Researcher: The target is a bacterial ABC transporter domain-containing protein.

Target sequence: MGEVLLAVKSLSAWYSNEKMILSGFSFSLAEHEVAGLIGLNGAGKTTFLKVLSGLLPTFRSEGICFGGSPVDFRDRDFKLCRYTVFAEDNSFSYFTFREYLAYVCAAYGKEVPDVSELIQGFHFEEYTDTLLRELSTGNRKKAFLITAFALKPRLLLLDEPVNGLDFQSTEYLYQQILGYKEHGTVLFSSHILESITMTSDRVFVLEDGKIRQTFESGQIGAADIREALHDENDR

Starting binder: MSEDEKRAKELLFSDEELSEEEYDFVVRVFNELMREILADEEKREKLKKILRELMEKAFEKLPEKKKGFYQFYFS

A model of the two together, with the target as the first chain:
Amino acid sequence: MGEVLLAVKSLSAWYSNEKMILSGFSFSLAEHEVAGLIGLNGAGKTTFLKVLSGLLPTFRSEGICFGGSPVDFRDRDFKLCRYTVFAEDNSFSYFTFREYLAYVCAAYGKEVPDVSELIQGFHFEEYTDTLLRELSTGNRKKAFLITAFALKPRLLLLDEPVNGLDFQSTEYLYQQILGYKEHGTVLFSSHILESITMTSDRVFVLEDGKIRQTFESGQIGAADIREALHDENDR
Amino acid sequence: MSEDEKRAKELLFSDEELSEEEYDFVVRVFNELMREILADEEKREKLKKILRELMEKAFEKLPEKKKGFYQFYFS
Repeated sequence: MGEVLLAVKSLSAWYSNEKMILSGFSFSLAEHEVAGLIGLNGAGKTTFLKVLSGLLPTFRSEGICFGGSPVDFRDRDFKLCRYTVFAEDNSFSYFTFREYLAYVCAAYGKEVPDVSELIQGFHFEEYTDTLLRELSTGNRKKAFLITAFALKPRLLLLDEPVNGLDFQSTEYLYQQILGYKEHGTVLFSSHILESITMTSDRVFVLEDGKIRQTFESGQIGAADIREALHDENDR
Repeated sequence: MSEDEKRAKELLFSDEELSEEEYDFVVRVFNELMREILADEEKREKLKKILRELMEKAFEKLPEKKKGFYQFYFS
């Protein structure tokens, strides 16, 4: 049981139509932990990650603490401690991977690290100088994942990182997520139960905009998580 | 400000929604500005100011699913 890295009290969030997507819940992430966020499509997983990334201004909370200090999600010091890989994103379509990596490292005030092992592990050698717009969806995701694991922020946020990856890249991704506990904390969303059960120390079950259940590793089996998901019958 | 930057500003500041082609053009302009910011230390702060102005307006107009675009500009 590690020290608390992020604590958010009574979080709610909505979009411009004022439909409530996240409906008042508290949660925390520990330092050096892998946390899984599982739920059916439409349960609010992407919205949750957008709020944590400072990308959805229409939210309310009773308090947000990071590393023991109050923060706002848009604070520069918090932004420099986190990085998000989105499920799909075309914002950097006119960069190559090498240009993107250089830009991200510069934005975080870091030197570009040696990424050769990450490139080899994701089988990305042929693509490093190709524009991101010219890559397949799966190869573009690898570019963002390599960048995330190279950057090594205290908090990684991964939105459906397994979706669309080939089998070998998925196995390598699991190894990178598990090994990340040496550097920081990962929160990743998935609808694929095995990705959660193979990697996570804690699992949050998101349903109807709320965390309905939390499972600790080693106490609750995969069958219990499967049953919790089946209780969500309209998604 | 370049001709492309002026056009991107016109698109972002109009009341009309951007087409996918207009959005793609705006992405290209932003990526070029970002590239220039990396390359030119002398003009970097001026270029960051231009990019910030355009991104603040773009945040109001661009589709939600293109969110990685904005994770760097609020600081």

Modeller: All structures and binding outcomes here are computed predictions, not measurements.

Researcher: What does F59E+K67E+Y70H do? Binder F59 rests on target L55 and P57, K67 grazes target L55 and D89, and Y70 also meets L55.

Modeller: The variant ranks far below the start. E67 pairs with target K50, and both E67 and H70 touch L55, but E59 has no stable partner and binder E64 loses its K50 salt bridge. Lost hydrophobic packing may contribute, though no mutation is isolated.

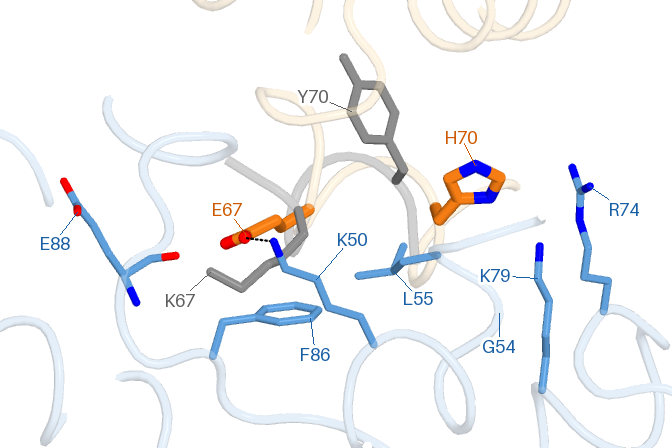
K67E and Y70H near target K50, L55 and F86, with old side chains gray, new ones orange and target residues blue. Each close-up shows one of several predicted models, with close polar atoms joined by dashes; the description keeps to bonds found in a majority of the models.

Researcher: And R28E? Binder R28, in helix 2, lies against target Y94.

Modeller: Predicted binding is greatly reduced, with no reliable placement of the binder. An aromatic ring probably suits arginine's flat, positive group better than a carboxylate.

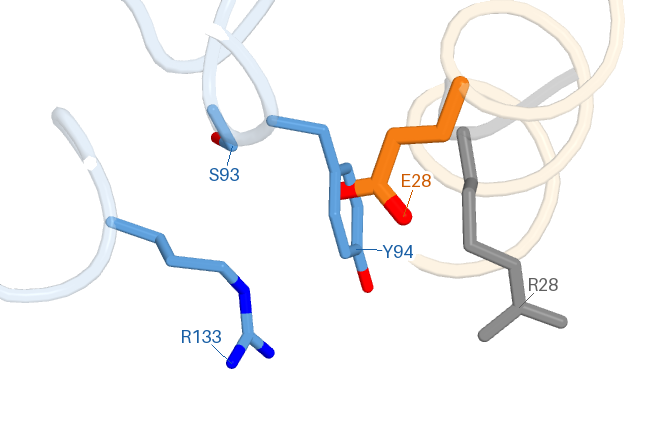
R28E overlaid on the parent's pose, beside target S93, Y94 and R133.

Researcher: Y73L changes a loop residue with no lasting target contact. What happens?

Modeller: The predicted effect is strongly negative. The L73 backbone hydrogen-bonds to target K79, while binder V27 and K66 lose contacts with target S91. The local contacts don't explain that disruption.

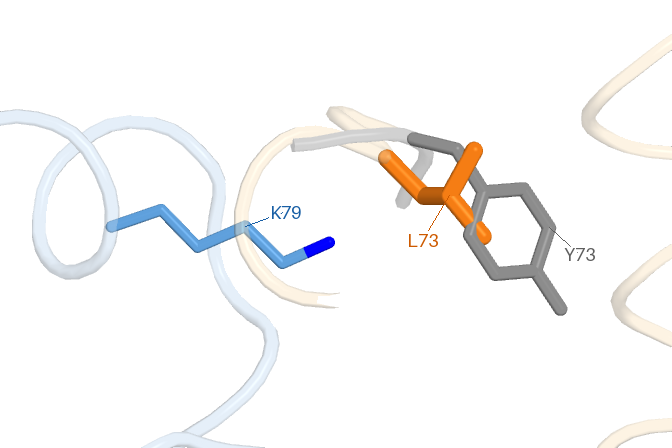
Y73L beside target K79.

Researcher: What about R28Y+R35F+Q71Y? R28 meets target Y94; R35 contacts target Y94, F95 and E99; and Q71, in helix 4, sits against target Y83, T84 and F86.

Modeller: It ranks much lower, and its binding mode is uncertain. The rings cannot reproduce R35's salt bridge to E99 and may disrupt Q71's hydrogen bond to the T84 backbone, but their effects can't be separated.

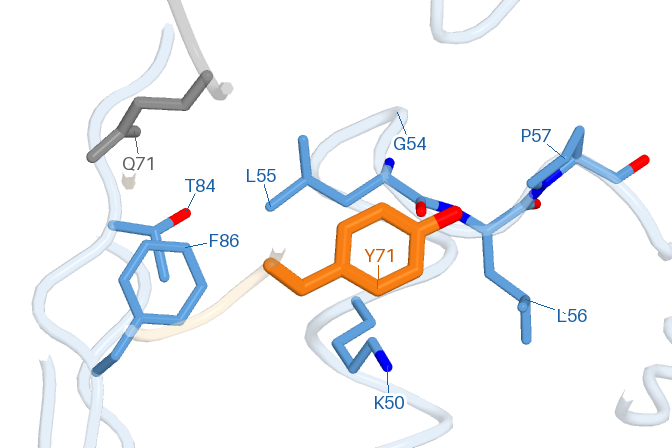
Q71Y overlaid on the parent's pose, near target L55, T84 and F86.

Researcher: And N31H+K67F+Q71F? Binder N31, in helix 2, hydrogen-bonds to the target backbone at S91, S93 and Y94. K67 grazes target L55, and Q71 bonds to target T84.

Modeller: Predicted binding falls sharply. The binder shifts, H31 keeps only the Y94 bond among those hydrogen bonds, and neither phenylalanine finds a stable contact. Losing backbone recognition is a plausible cause.

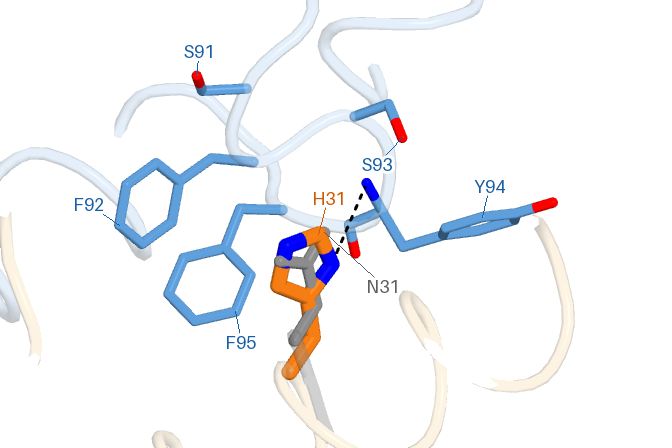
N31H beside target S91 through F95.

Researcher: Binder loop residue E64 forms a salt bridge with target K50. What does E64R do?

Modeller: It has a large negative predicted effect, leaving no dependable pose. Arginine probably replaces attraction to the lysine with repulsion.

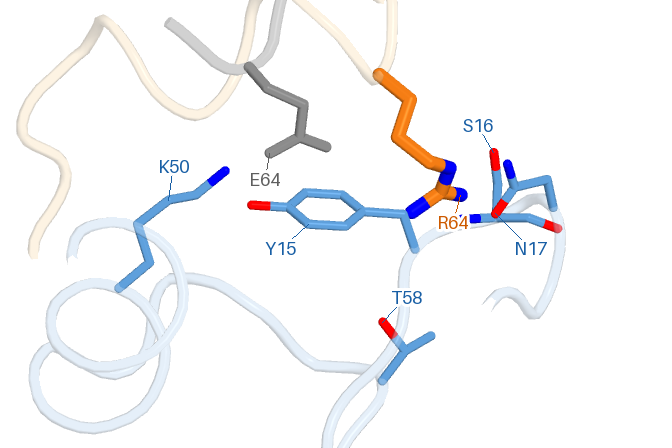
E64R overlaid on the parent's pose, near target Y15 and K50.

Researcher: How does K46E fare? This helix 3 residue has no regular target partner.

Modeller: It ranks higher and becomes the parent. E46 also stays off the target, although binder L38 gains packing against target A102. The contacts offer no direct explanation.

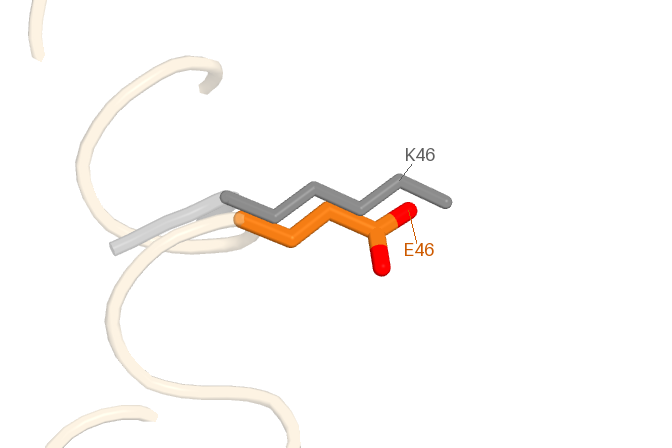
K46E, with no target residue close enough to draw.

Researcher: What about F59Y, at the helix 3 ring resting on target L55 and P57?

Modeller: Predicted binding is essentially unchanged, so the parent keeps F59. Tyrosine retains the P57 packing and hydrogen-bonds to the L55 backbone, while binder Y70 and F72 lose target L55 and Y100, respectively. Gains and losses may cancel.

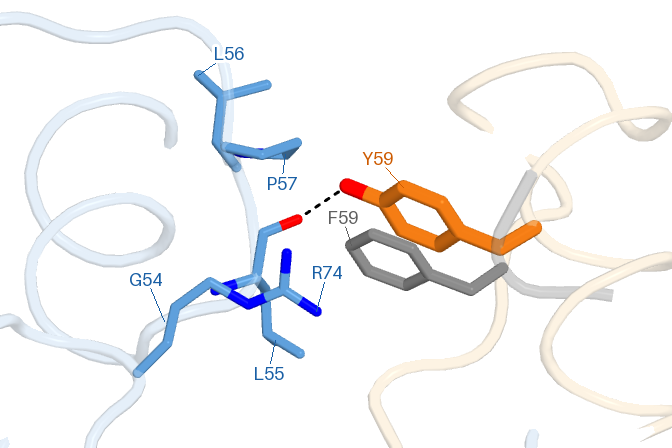
F59Y beside target L55 and P57.

Researcher: And Y23F? Binder Y23, in helix 2, only brushes target N90 and S91.

Modeller: The variant ranks far lower and cannot be placed reliably. The hydroxyl seems to matter, though such light contacts don't show why.

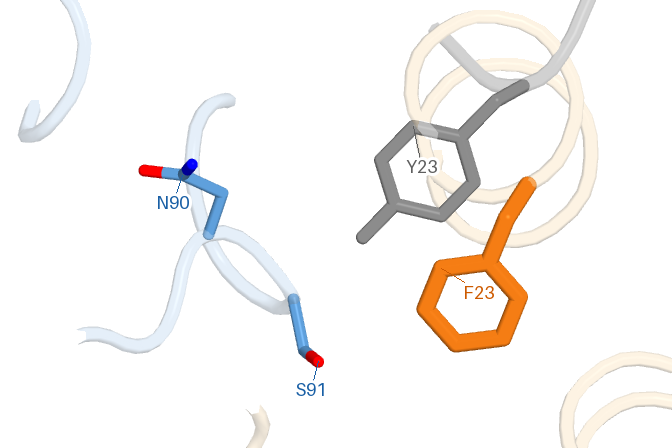
Y23F overlaid on the parent's pose, beside target N90 and S91.

Researcher: What does D24N+R28A+F74L do? Binder D24 hydrogen-bonds to target Y94 and pairs with target R133, R28 leans on Y94, and F74 touches target Y103 and A107.

Modeller: Predicted binding is much reduced, without a trustworthy pose. Removing D24's charge and most of R28's side chain may loosen the hold around Y94, but neither is isolated.

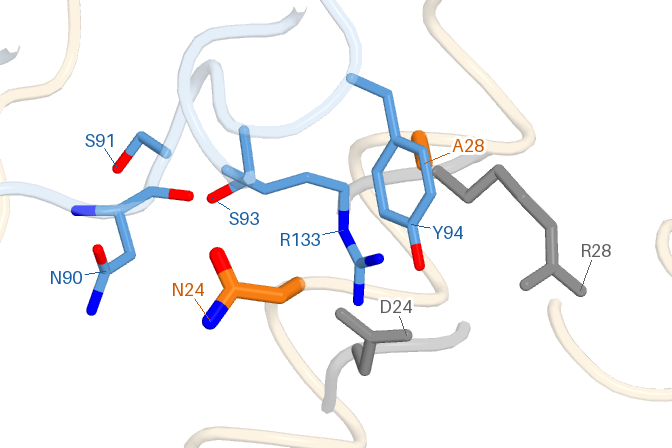
D24N and R28A overlaid on the parent's pose, near target Y94 and R133.

Researcher: And D24Y+M34T+K67V? Besides D24's contacts, this involves binder M34, nestled against target F92, F95 and Y103, and K67, skimming target L55 and S91.

Modeller: The predicted effect is strongly negative, and the pose is unresolved. Losing the salt bridge to target R133 could contribute, as could putting beta-branched threonine and valine into helices.

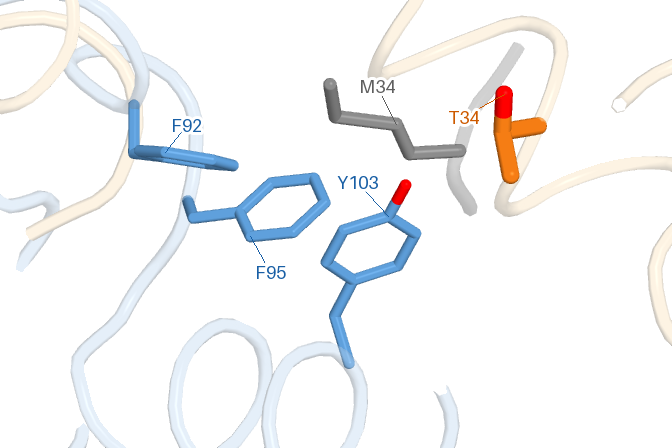
M34T overlaid on the parent's pose, beside target F92, F95 and Y103.

Researcher: What about R35V? This helix 2 arginine bonds to the target's Y94 backbone, lies against F95 and pairs with E99.

Modeller: It ranks far below the parent, with no convincing placement. Valine can make neither polar interaction, which probably explains the loss.

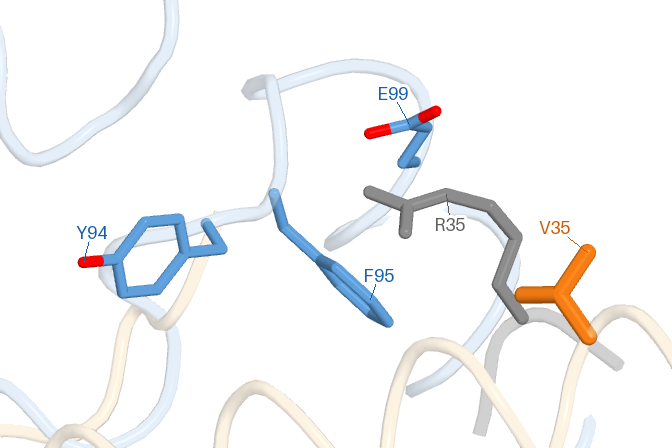
R35V overlaid on the parent's pose, beside target Y94, F95 and E99.

Researcher: And N31D+E64Q+Y73L? In this parent, N31 bonds to the target's S91–Y94 loop, E64 touches target Y15, and Y73 grazes target K79.

Modeller: Predicted binding drops steeply. D31 loses the S91 bond, Q64 touches target Y15 and S16, and L73 still grazes K79. Binder V27, M34 and L38 lose some packing. Aspartate's lack of an amide donor may be part of the cause.

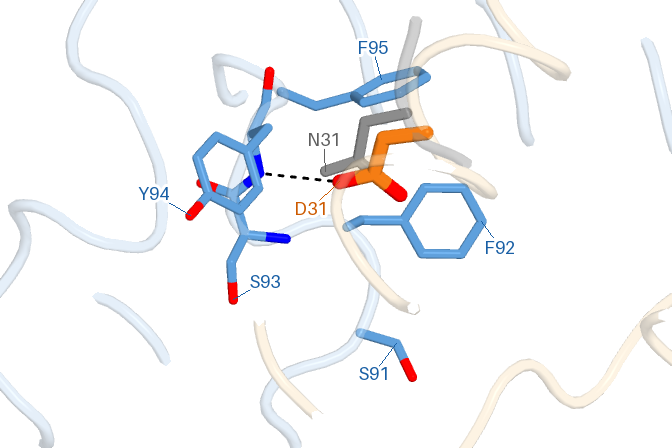
N31D beside target S91 through F95.

Researcher: What does Y73L+F74L+S75L do at the binder's tail? Y73 skims target K79, F74 lies on target Y103 and A107, and S75 brushes target R76.

Modeller: Predicted binding is improved, making this the parent. L73 packs against target R76 and L80, L74 only grazes Y103, and L75 covers target Y103, A106 and A107. The leucines may fit these helical surfaces jointly, since Y73L alone ranks far lower in the starting design.

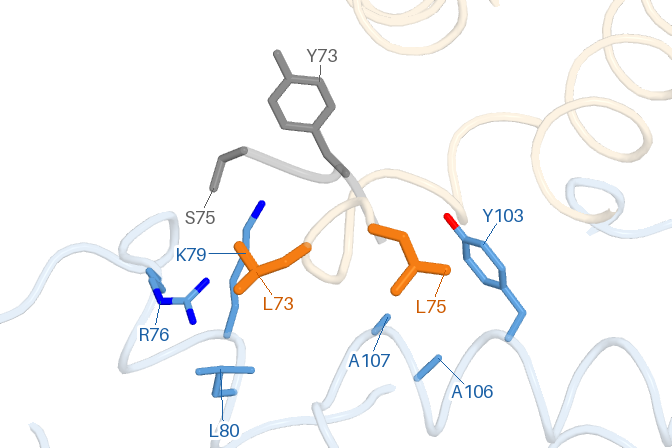
S75L and Y73L near target R76, L80, Y103 and A107, with the old binder overlaid on the new pose.

Researcher: And N31L, at the asparagine bonded to the backbone of target S91, S93 and Y94?

Modeller: It ranks much lower, and no reliable pose emerges. Leucine is similar in size but cannot make those hydrogen bonds, suggesting the amide is what matters.

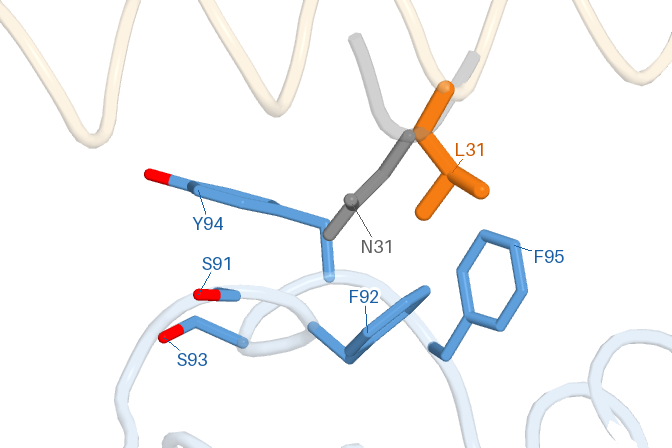
N31L overlaid on the parent's pose, beside target S91 through F95.

Researcher: How about F59D+K65M+Q71S? F59 rests on target P57, K65 shares a backbone hydrogen bond with target N90, and Q71 contacts target R82, Y83, T84 and F86.

Modeller: The predicted effect is large and negative. The binder moves, and none of the new residues holds a contact. Aspartate probably suits the nonpolar patch poorly, and serine may be too short to reach the strand, but individual effects are unknown.

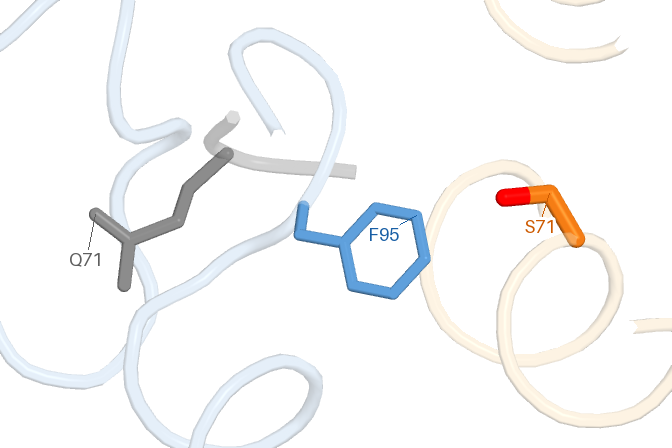
Q71S with target F95, the old binder overlaid on the new pose.

Researcher: What does K66Y do? This loop lysine lightly touches target N90 and S91.

Modeller: The variant ranks higher and is carried forward. Y66 packs against N90, although binder L38 loses target Y103. The ring may give the target loop a firmer surface than flexible lysine does.

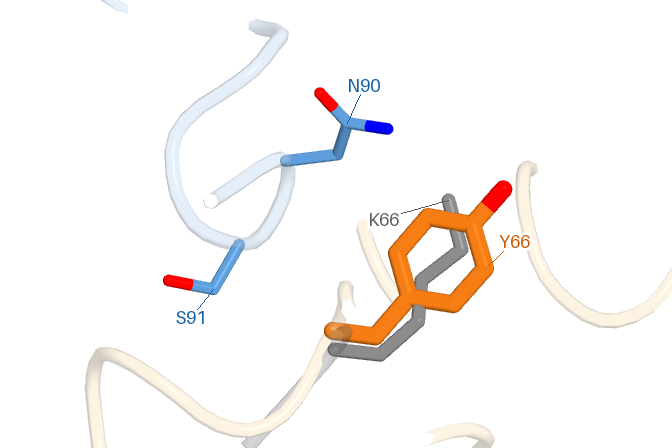
K66Y beside target N90 and S91.

Researcher: And M34A, at the helix 2 methionine against target F92, F95 and Y103?

Modeller: Predicted binding stays about level, and the parent keeps M34. Alanine loses F92 but still meets F95 and Y103, so a small nonpolar side chain seems sufficient.

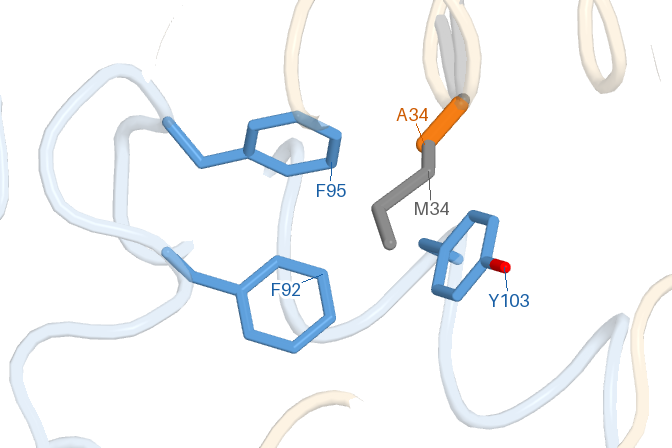
M34A beside target F92, F95 and Y103.

Researcher: Which design ranks highest overall?

Modeller: K46E+K66Y+Y73L+F74L+S75L, which ranks far above the start and has a confidently predicted interface.

Its sequence: MSEDEKRAKELLFSDEELSEEEYDFVVRVFNELMREILADEEKREELKKILRELMEKAFEKLPEKYKGFYQFLLL

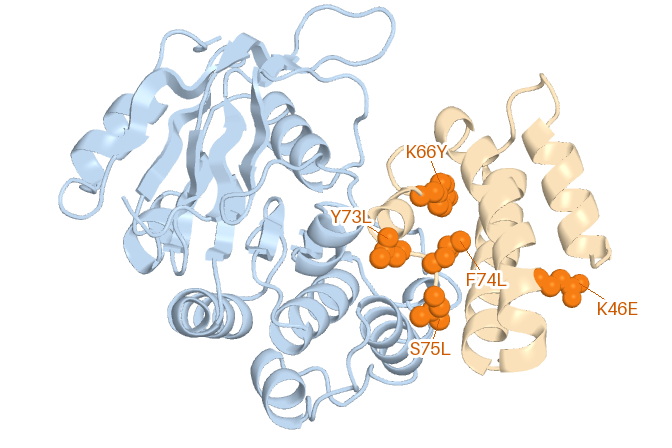
The final complex, with the target pale blue, the binder pale orange and side chains changed from the start as orange spheres.

Researcher: What does this target want from a binder?

Modeller: The predictions favor a helix presenting precise polar groups to the target's S91–F95 loop: an amide at binder 31 for its backbone, arginine at 28 against target Y94, and arginine at 35 reaching target E99. They also favor binder Y23 and an acidic residue at 64 near target K50. Support for binder D24, and for Q71 against the target strand, comes only from contacts and combined mutations.

Around that core, they favor an aromatic ring at binder 59 over target P57, tyrosine at 66 against target N90, and leucines together at 73–75 along the target helices. Glutamate at binder 46 is favored without touching the target, and 34 accepts methionine or alanine.

They disfavor charge reversal at binder 28 or 64, nonpolar replacements at 31 or 35, removing the hydroxyl at 23, and introducing L73 without its neighboring leucines.